The most distinctive feature of this binding site was a phenylalanine on a helix of the target, serine-protein kinase RsbW. Aromatic side chains on a partner could gather around it, while acidic and basic residues nearby offered places for charge pairing. The binder was a small helical protein of 82 residues, which met the site with its first and third helices.

Target sequence: MKDRFALEIEGKLENLSLIGDFIGDSMRSFGLDNHKIFEVQLAVDEACTNIIEYGYANEVGMIDIACQRKGDEIVVVIKDRGKPFDPTSVQPPDLNASLEERKAGGLGIYFMKTLMDEVKYEFKEGKNVLTMVVRVSLK
Starting binder sequence: DSRLVKIRHYRSLIYQLLEFVEELADAIDDDDDEAREILREARRLIKRLEKLPDREENYEEVAEIYFDMFEAFQKLKEKAAR

Structure prediction before any mutation:
Amino acid sequence: MKDRFALEIEGKLENLSLIGDFIGDSMRSFGLDNHKIFEVQLAVDEACTNIIEYGYANEVGMIDIACQRKGDEIVVVIKDRGKPFDPTSVQPPDLNASLEERKAGGLGIYFMKTLMDEVKYEFKEGKNVLTMVVRVSLK
Amino acid sequence: DSRLVKIRHYRSLIYQLLEFVEELADAIDDDDDEAREILREARRLIKRLEKLPDREENYEEVAEIYFDMFEAFQKLKEKAAR
Repeated sequence: MKDRFALEIEGKLENLSLIGDFIGDSMRSFGLDNHKIFEVQLAVDEACTNIIEYGYANEVGMIDIACQRKGDEIVVVIKDRGKPFDPTSVQPPDLNASLEERKAGGLGIYFMKTLMDEVKYEFKEGKNVLTMVVRVSLK
Repeated sequence: DSRLVKIRHYRSLIYQLLEFVEELADAIDDDDDEAREILREARRLIKRLEKLPDREENYEEVAEIYFDMFEAFQKLKEKAAR
């Protein structure tokens, strides 16, 4: 039974749909329902968008994505060599604030923390390493 | 990186969000007035989106629709979990 999938891809906005497809196929193989699959896709989409737009800015760099099921947890690890940036250090936006304030306050981290059970960051060996965990029922 | 690429990407995500919003609303009691209003707002967001051509000047409005549709999804998800 395959319990790990990995993708290496150029960090381009044009590749976000391919990243979404990879996550969809991986989560489907892990047995997630369509609603949960989509939630993981959204969280990964926001994480990769941040890497492309802020980590690499006007340059093209690689994004490494690995998905693994470990018992009742699914772990998604995203690595890049862009500028160090800890998304977990950004406060979620005030949902009652203006649109401009919400966008400036890190919509991506809001999506990730809302949809995933855990979000962890470290900078290690020249790479940003973002780890996201979703817990699934074993029944 | 082109804002036009991101606009098209947002459109795809917005339509996927709408599908789940409608599924969640269908799972909630028909006489839940708050859920019905959230669904109506989601449908208004789609009408607004469909009036916007793919031009860079519309990037902010498309992004706003995306965020508002995500909020509709979260609100209905929370109601369905009760």

The phenylalanine was target Phe111. In the starting design, binder Tyr66, Phe67 and Phe70, all on the third helix, lay against it. Binder Phe20, on the first helix, covered target Asn34, His35 and Phe38, while binder Glu60, Asp68, Glu71 and Lys77 formed salt bridges with target Lys103, Arg102, Arg102 and Glu39 respectively. Every structure and every change in binding described here was computed by a model; none was measured.

The first candidate carried Y66W, F67D, F70V and Q74L, all on the third helix. Once these substitutions were made, the binder was predicted to grip the target more loosely than the starting design, which remained the working design. Tyr66 had hydrogen-bonded to target Glu46 and touched Phe111; Trp66 met Leu42 instead. Phe67 had covered Arg102, Leu107 and Phe111, but Asp67 kept only Leu107. Val70 held Phe111 and lost Leu42, Tyr110 and Leu115. Leu74 added Tyr110 and Phe111 to the old contact with Thr114, yet the whole pose shifted and binder Asp68 lost its salt bridge with Arg102. The loss of two aromatic rings from a largely nonpolar surface probably contributed.

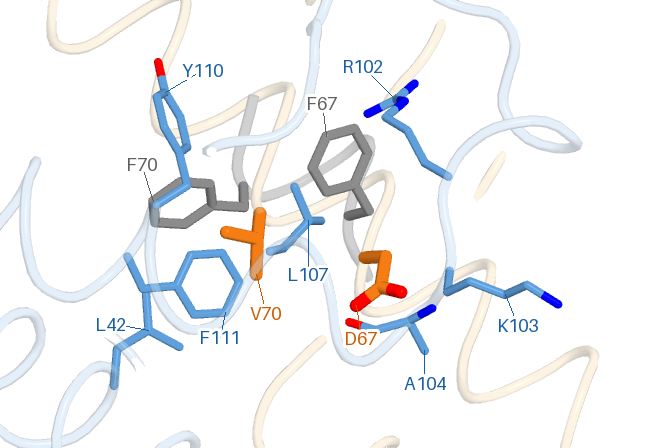
Binder substitutions F67D and F70V, with the old side chains in gray, the new ones in orange and target residues, including Leu107, Tyr110 and Phe111, in blue. Dashes in these pictures mark polar contacts in a single prediction; a bond that most other predictions lack is treated as absent in the text.

The next candidate combined Y59F and E71R on the third helix. As a variant of the working design, it was predicted to be a weaker binder of the target, and it was set aside. Tyr59 had made only marginal contact with target Glu53, and Phe59 made none that lasted. Glu71 had formed a salt bridge with target Arg102; Arg71 lay against Leu95 instead. Reversing the charge beside a basic target residue was the likelier source of trouble, though the two substitutions were not separated.

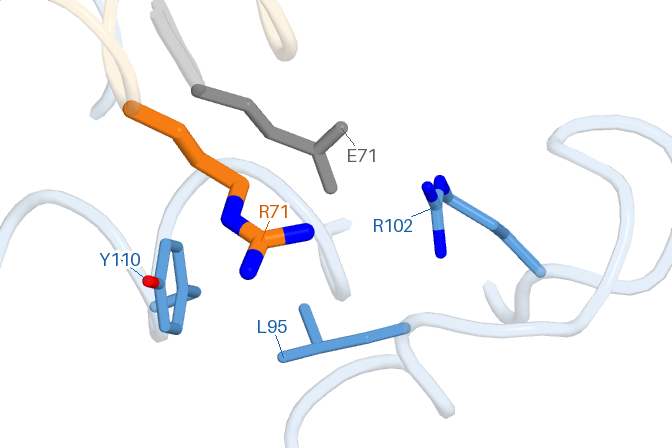
Binder substitution E71R near target Leu95, Arg102 and Tyr110.

K6R, on the first helix, was then paired with F70Q, on the third. According to the structural model, the pair decreased binding to the target, so the working design stayed unchanged. Lys6 had touched target Leu13 and hydrogen-bonded to Thr49. Arg6 rested on Thr49 and gained a salt bridge with Glu53. Gln70 kept Leu42 and Phe111 but gave up Tyr110 and Leu115, and binder Tyr66 also lost Phe111. A polar amide probably suited this nonpolar pocket less well than a phenyl ring.

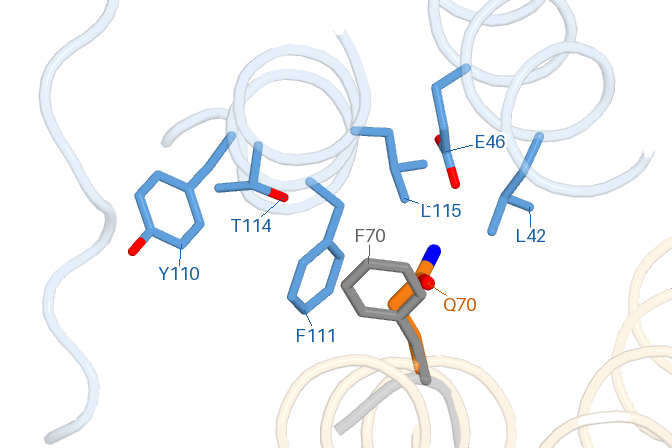
Binder substitution F70Q among target Leu42, Tyr110, Phe111 and Leu115.

Another candidate brought together L17E on the first helix and E64D, D68R and F70L on the third. Introducing these substitutions into the binder was predicted to lower its affinity for the target greatly, and the working design was retained. Before the change, Leu17 lay against target Phe38, Glu64 against Leu99, and Phe70 against Leu42, Tyr110, Phe111 and Leu115, while Asp68 paired with Arg102. The model could not place the altered complex reliably, so its new contacts could not be read. One plausible cause was D68R, which set a positive charge where an acid had faced Arg102.

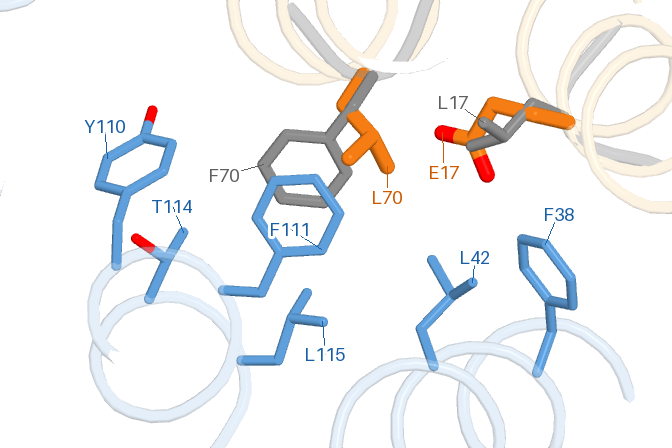
Binder substitutions F70L and L17E, laid onto the earlier design's pose, near target Phe38, Leu42, Tyr110 and Phe111.

Two third-helix substitutions followed, Y66K and F73Y. Scoring them suggested better predicted binding to the target, and both were carried forward into a new working design. Lys66 replaced the tyrosine's hydrogen bond to target Glu46 with a salt bridge and still touched Phe111. Phe73 had rested on His35 and Glu39; Tyr73 hydrogen-bonded to both and stayed against Glu39. Elsewhere, binder Glu23 gained a hydrogen bond to His35. A basic side chain opposite an acidic one offered a natural explanation, but the gain belonged to the pair, since neither substitution was tried alone.

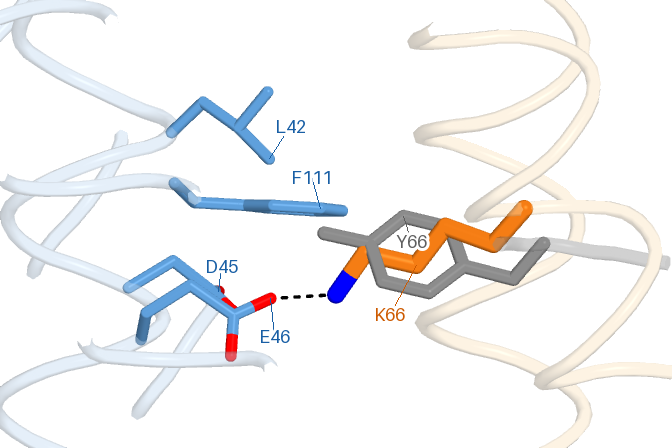
Binder substitution Y66K beside target Leu42, Asp45, Glu46 and Phe111.

Next came Q16L, F20Y and E23D on the first helix, with E71D on the third. Judged against the working design, this variant's hold on the target was predicted to be far looser, and none of the four was kept. Leu16 still met target Phe38, as the glutamine had. Tyr20 preserved the contacts of Phe20 with Asn34, His35 and Phe38 and added a hydrogen bond to the backbone of Asn34. Asp23, however, lost Glu23's hydrogen bond to His35, and Asp71 lost Glu71's contact and hydrogen bond with Tyr110. Aspartate is shorter than glutamate, and at position 71 it probably could not reach its partner.

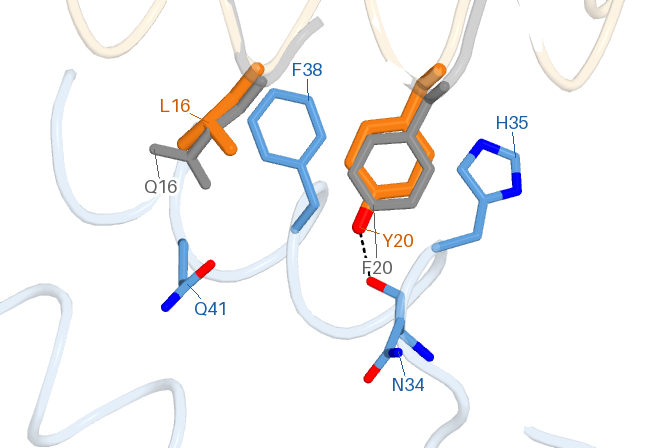
Binder substitutions F20Y and Q16L near target Asn34, His35 and Phe38.

The following candidate held L17Y, F20Y and E23M on the first helix and E60Y on the third. Once these were made, the binder was predicted to grip the target far more loosely than the working design did, and that design was kept. Tyr17 held target Phe38 and added Leu42, while Tyr20 again kept its neighbors and gained the hydrogen bond to the Asn34 backbone. Met23 lost the link to His35. Tyr60 still lay against Lys103 and made a hydrogen bond to it through its own backbone, but the salt bridge of Glu60 was gone. These contacts did not account for so large a predicted loss.

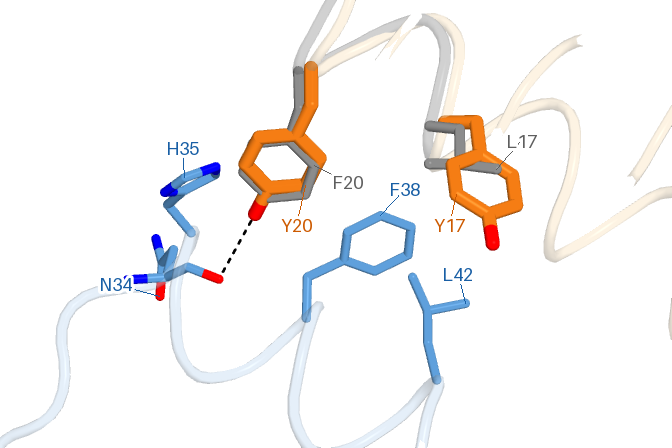
Binder substitutions F20Y and L17Y near target Asn34, His35, Phe38 and Leu42.

V5Q and E23H, on the first helix, were then joined by K66N and F70I on the third. As a variant of the working design, this was predicted to be a much weaker binder of the target, and it was not adopted. Val5 had rested on target Leu13 and Glu14, whereas Gln5 hardly met Leu13. His23 was left with only a faint contact with His35. Asn66 lost both the salt bridge with Glu46 and the contact with Phe111, and Ile70 kept Phe111 alone among the five residues Phe70 had covered. Asparagine carries no charge to pair with Glu46, which may explain part of the loss.

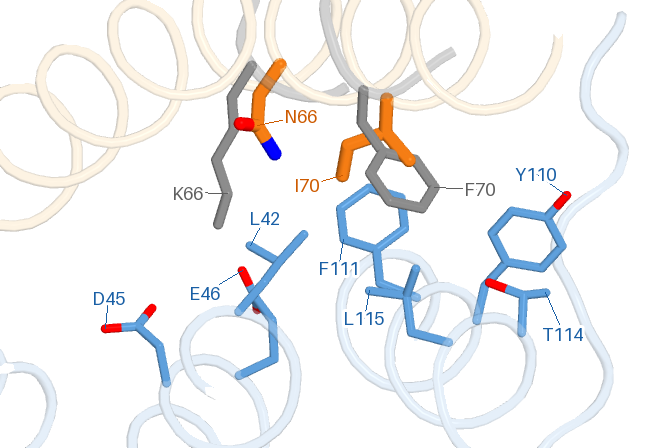
Binder substitutions F70I and K66N near target Leu42, Glu46, Tyr110 and Phe111.

V5I, E23L and L24F on the first helix were combined with E60H on the third. According to the structural model, these substitutions left binding to the target essentially unaffected, and the working design stood. Ile5 met target Leu13 and Glu14 just as valine had, and Phe24 stayed against His35. Leu23 gave up the hydrogen bond to His35, while His60 exchanged a salt bridge with Lys103 for a hydrogen bond. Isoleucine is a close nonpolar relative of valine, consistent with the unchanged contacts at position 5.

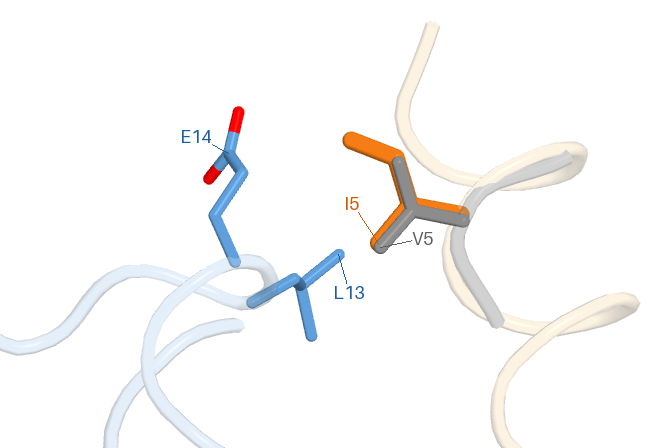
Binder substitution V5I against target Leu13 and Glu14.

Another candidate united F20N on the first helix with F67L, Y73W and K77R on the third. Introducing them into the binder was predicted to lower its affinity for the target, and they were dropped. Asn20 hydrogen-bonded to target His35 and kept Phe38, but lost Asn34. Leu67 retained Arg102, Leu107 and Phe111 while losing Leu95 and Tyr110. Trp73 lost the hydrogen bonds to His35 and Glu39, though it still lay against Glu39 and added Phe38 and Leu115. Arg77 preserved the salt bridge with Glu39. The smaller, nonaromatic leucine probably filled the site around position 67 less completely.

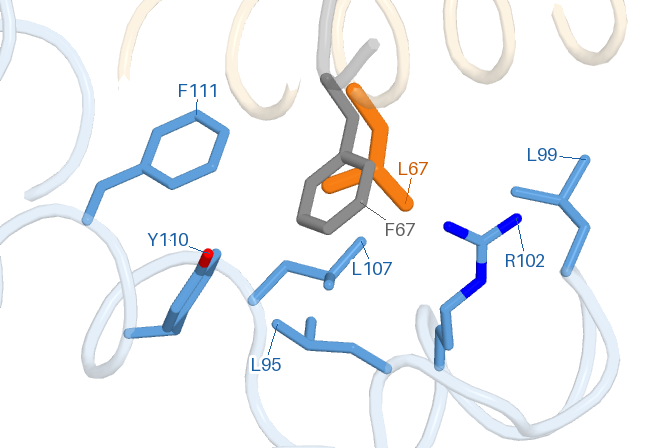
Binder substitution F67L among target Leu95, Arg102, Leu107, Tyr110 and Phe111.

E64D and Y73Q, both on the third helix, were examined together. Scoring the pair suggested poorer predicted binding to the target, so the working design was unchanged. Asp64 still touched target Leu99, as Glu64 had. Gln73 kept the hydrogen bond to His35 but lost both the hydrogen bond and the packing with Glu39. The missing contact with Glu39 was the clearest difference and may have mattered.

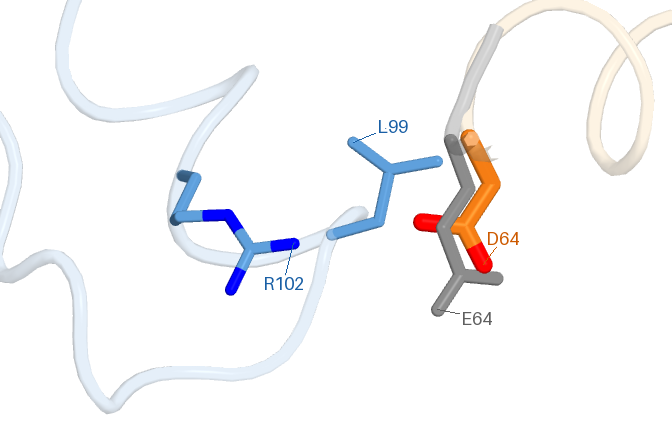
Binder substitution E64D near target Leu99 and Arg102.

The next set was L13F on the first helix with E60R, E64G and F70W on the third. Judged against the working design, this variant's hold on the target was predicted to be looser, and it was passed over. Phe13 turned a marginal contact into a broad one with target Phe38, Gln41, Leu42 and Asp45. Arg60 stayed against Lys103 without a salt bridge, Gly64 lost Leu99, and Trp70 held Leu42, Tyr110, Phe111 and Thr114 but not Leu115. Placing arginine beside Lys103 brought like charges together, a probable drawback.

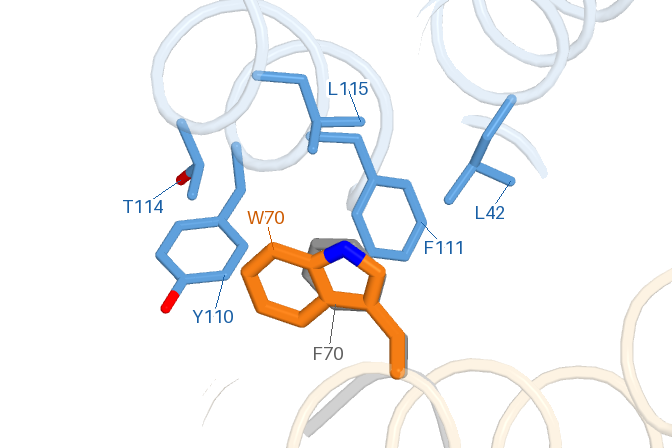
Binder substitution F70W among target Leu42, Tyr110, Phe111, Thr114 and Leu115.

V5G and F20Y on the first helix were tried with F67D and F70Y on the third. Once these were made, the binder was predicted to grip the target far more loosely than the working design did, and the latter was retained. Gly5 lost target Leu13 and Glu14. Tyr20 kept His35 and Phe38 and bonded to the Asn34 backbone. Asp67 held only Leu107 of the five residues Phe67 had covered, and Tyr70 held only Leu42 and Phe111. A charged aspartate in this mostly nonpolar surround was probably costly.

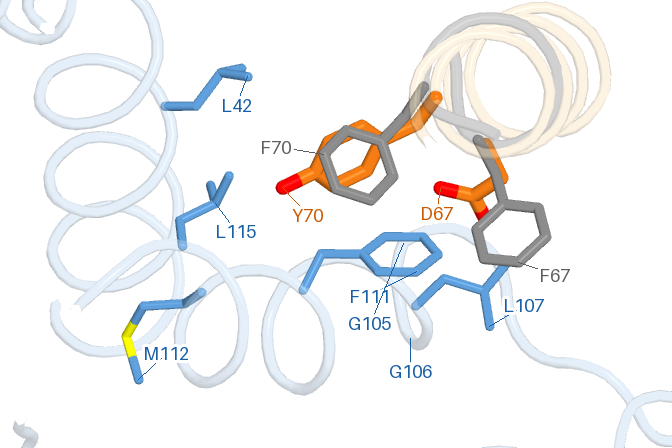
Binder substitutions F70Y and F67D near target Leu42, Leu107, Phe111 and Leu115.

S2R, L17M, F20N and E23Q then changed four positions on the first helix. As a variant of the working design, this candidate was predicted to be a stronger binder of the target, and all four substitutions were carried forward. Arg2 settled against target Leu13, which Ser2 had hardly met. Met17 kept Phe38 and added Leu42. Asn20 hydrogen-bonded to His35 and still touched His35 and Phe38, though not Asn34; Gln23 rested on His35 in place of Glu23's hydrogen bond. Methionine's long nonpolar side chain may have helped by reaching Leu42, but the improvement could not be assigned to any one substitution.

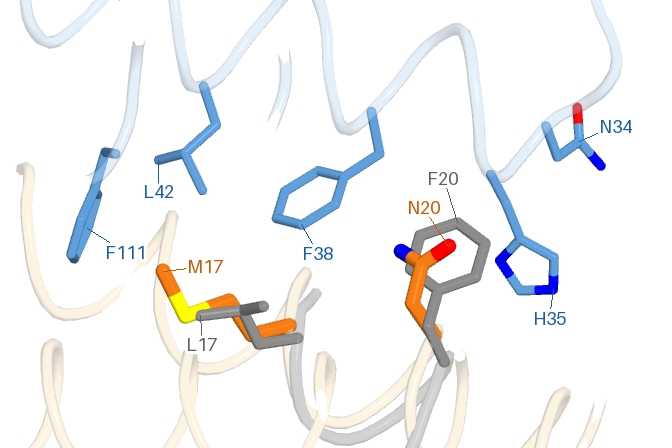
Binder substitutions F20N and L17M near target Asn34, His35, Phe38 and Leu42.

From this new working design, N20V on the first helix was combined with E60W, K66F and E71I on the third. According to the structural model, the set decreased binding to the target greatly, and it was rejected. Val20 kept target His35 but lost the hydrogen bond to it and the contact with Phe38. Trp60 lay against Lys103 without the salt bridge. Phe66 exchanged its salt bridge with Glu46 for contacts with Leu42 and Phe111, and Ile71 lost the hydrogen bond to Tyr110. Nonpolar side chains had replaced four polar or charged ones, probably at the expense of these pairings.

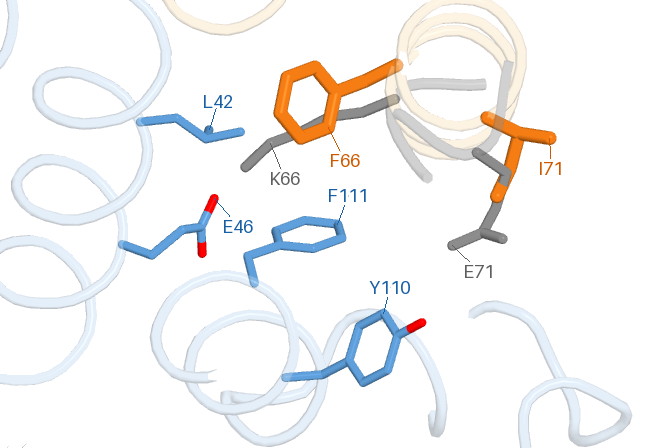
Binder substitutions K66F and E71I near target Leu42, Glu46, Tyr110 and Phe111.

Q16L and L24Y, both on the first helix, formed the next candidate. Introducing them into the binder was predicted to keep its affinity for the target about the same, and the working design was not replaced. Leu16 met target Phe38 as Gln16 had, and Tyr24 rested on His35 as Leu24 had. Binder Tyr73 also gained Phe38. The preserved contacts were consistent with the small predicted effect.

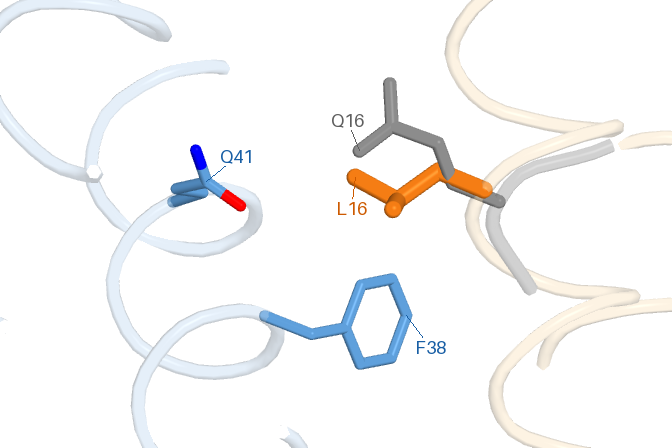
Binder substitution Q16L beside target Phe38 and Gln41.

The best design overall was therefore the one that combined Y66K and F73Y with S2R, L17M, F20N and E23Q. It was predicted to bind better than the starting design.

Final binder sequence: DRRLVKIRHYRSLIYQMLENVEQLADAIDDDDDEAREILREARRLIKRLEKLPDREENYEEVAEIKFDMFEAYQKLKEKAAR

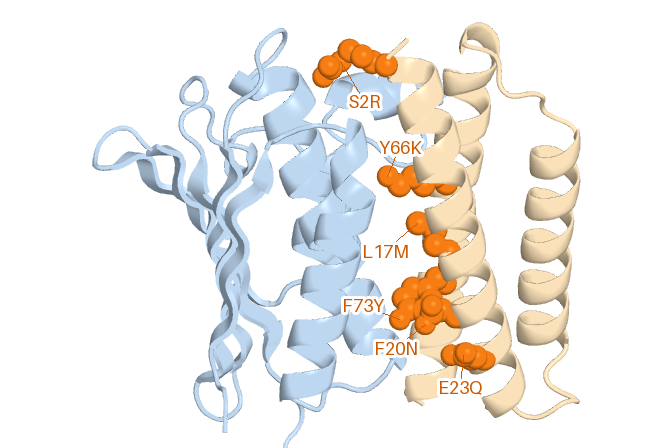
The whole final complex, with the target in pale blue, the binder in pale orange and the side chains that differ from the start as orange spheres.

For this target, the predictions favored an aromatic anchor around target Phe111. Phe67 and Phe70 of the binder carried that role: aspartate or leucine at 67, and valine, glutamine, leucine, isoleucine, tryptophan or tyrosine at 70, appeared only in candidates predicted to be weaker. All had come with other substitutions, so the evidence was consistent but not isolated.

Around that anchor, the predictions favored matched charge and polarity. Lysine at 66 suited target Glu46, and asparagine or phenylalanine there lost the salt bridge. Glutamate at 71 served better than arginine, aspartate or isoleucine, and tyrosine at 73 better than tryptophan or glutamine, again within mixed sets. Glutamate at 60 suited Lys103; arginine there was best avoided, although histidine was tolerated in one combination.

On the first helix, a compact nonpolar residue at 5, valine or isoleucine, fitted target Leu13, whereas glutamine and glycine lost contact. Methionine at 17 was favored, while glutamate there was a poor prospect beside Phe38. Asparagine at 20 appeared in both a weaker and a stronger candidate, so its value depended on its company or remained hidden by it. Tyrosine at 20 occurred only in much weaker sets, though its contacts did not show why. Positions 16 and 24 were more forgiving. A new binder would best keep the aromatic anchor, match the surrounding charges, and avoid burying unpaired charge or trading established pairings for bulk alone.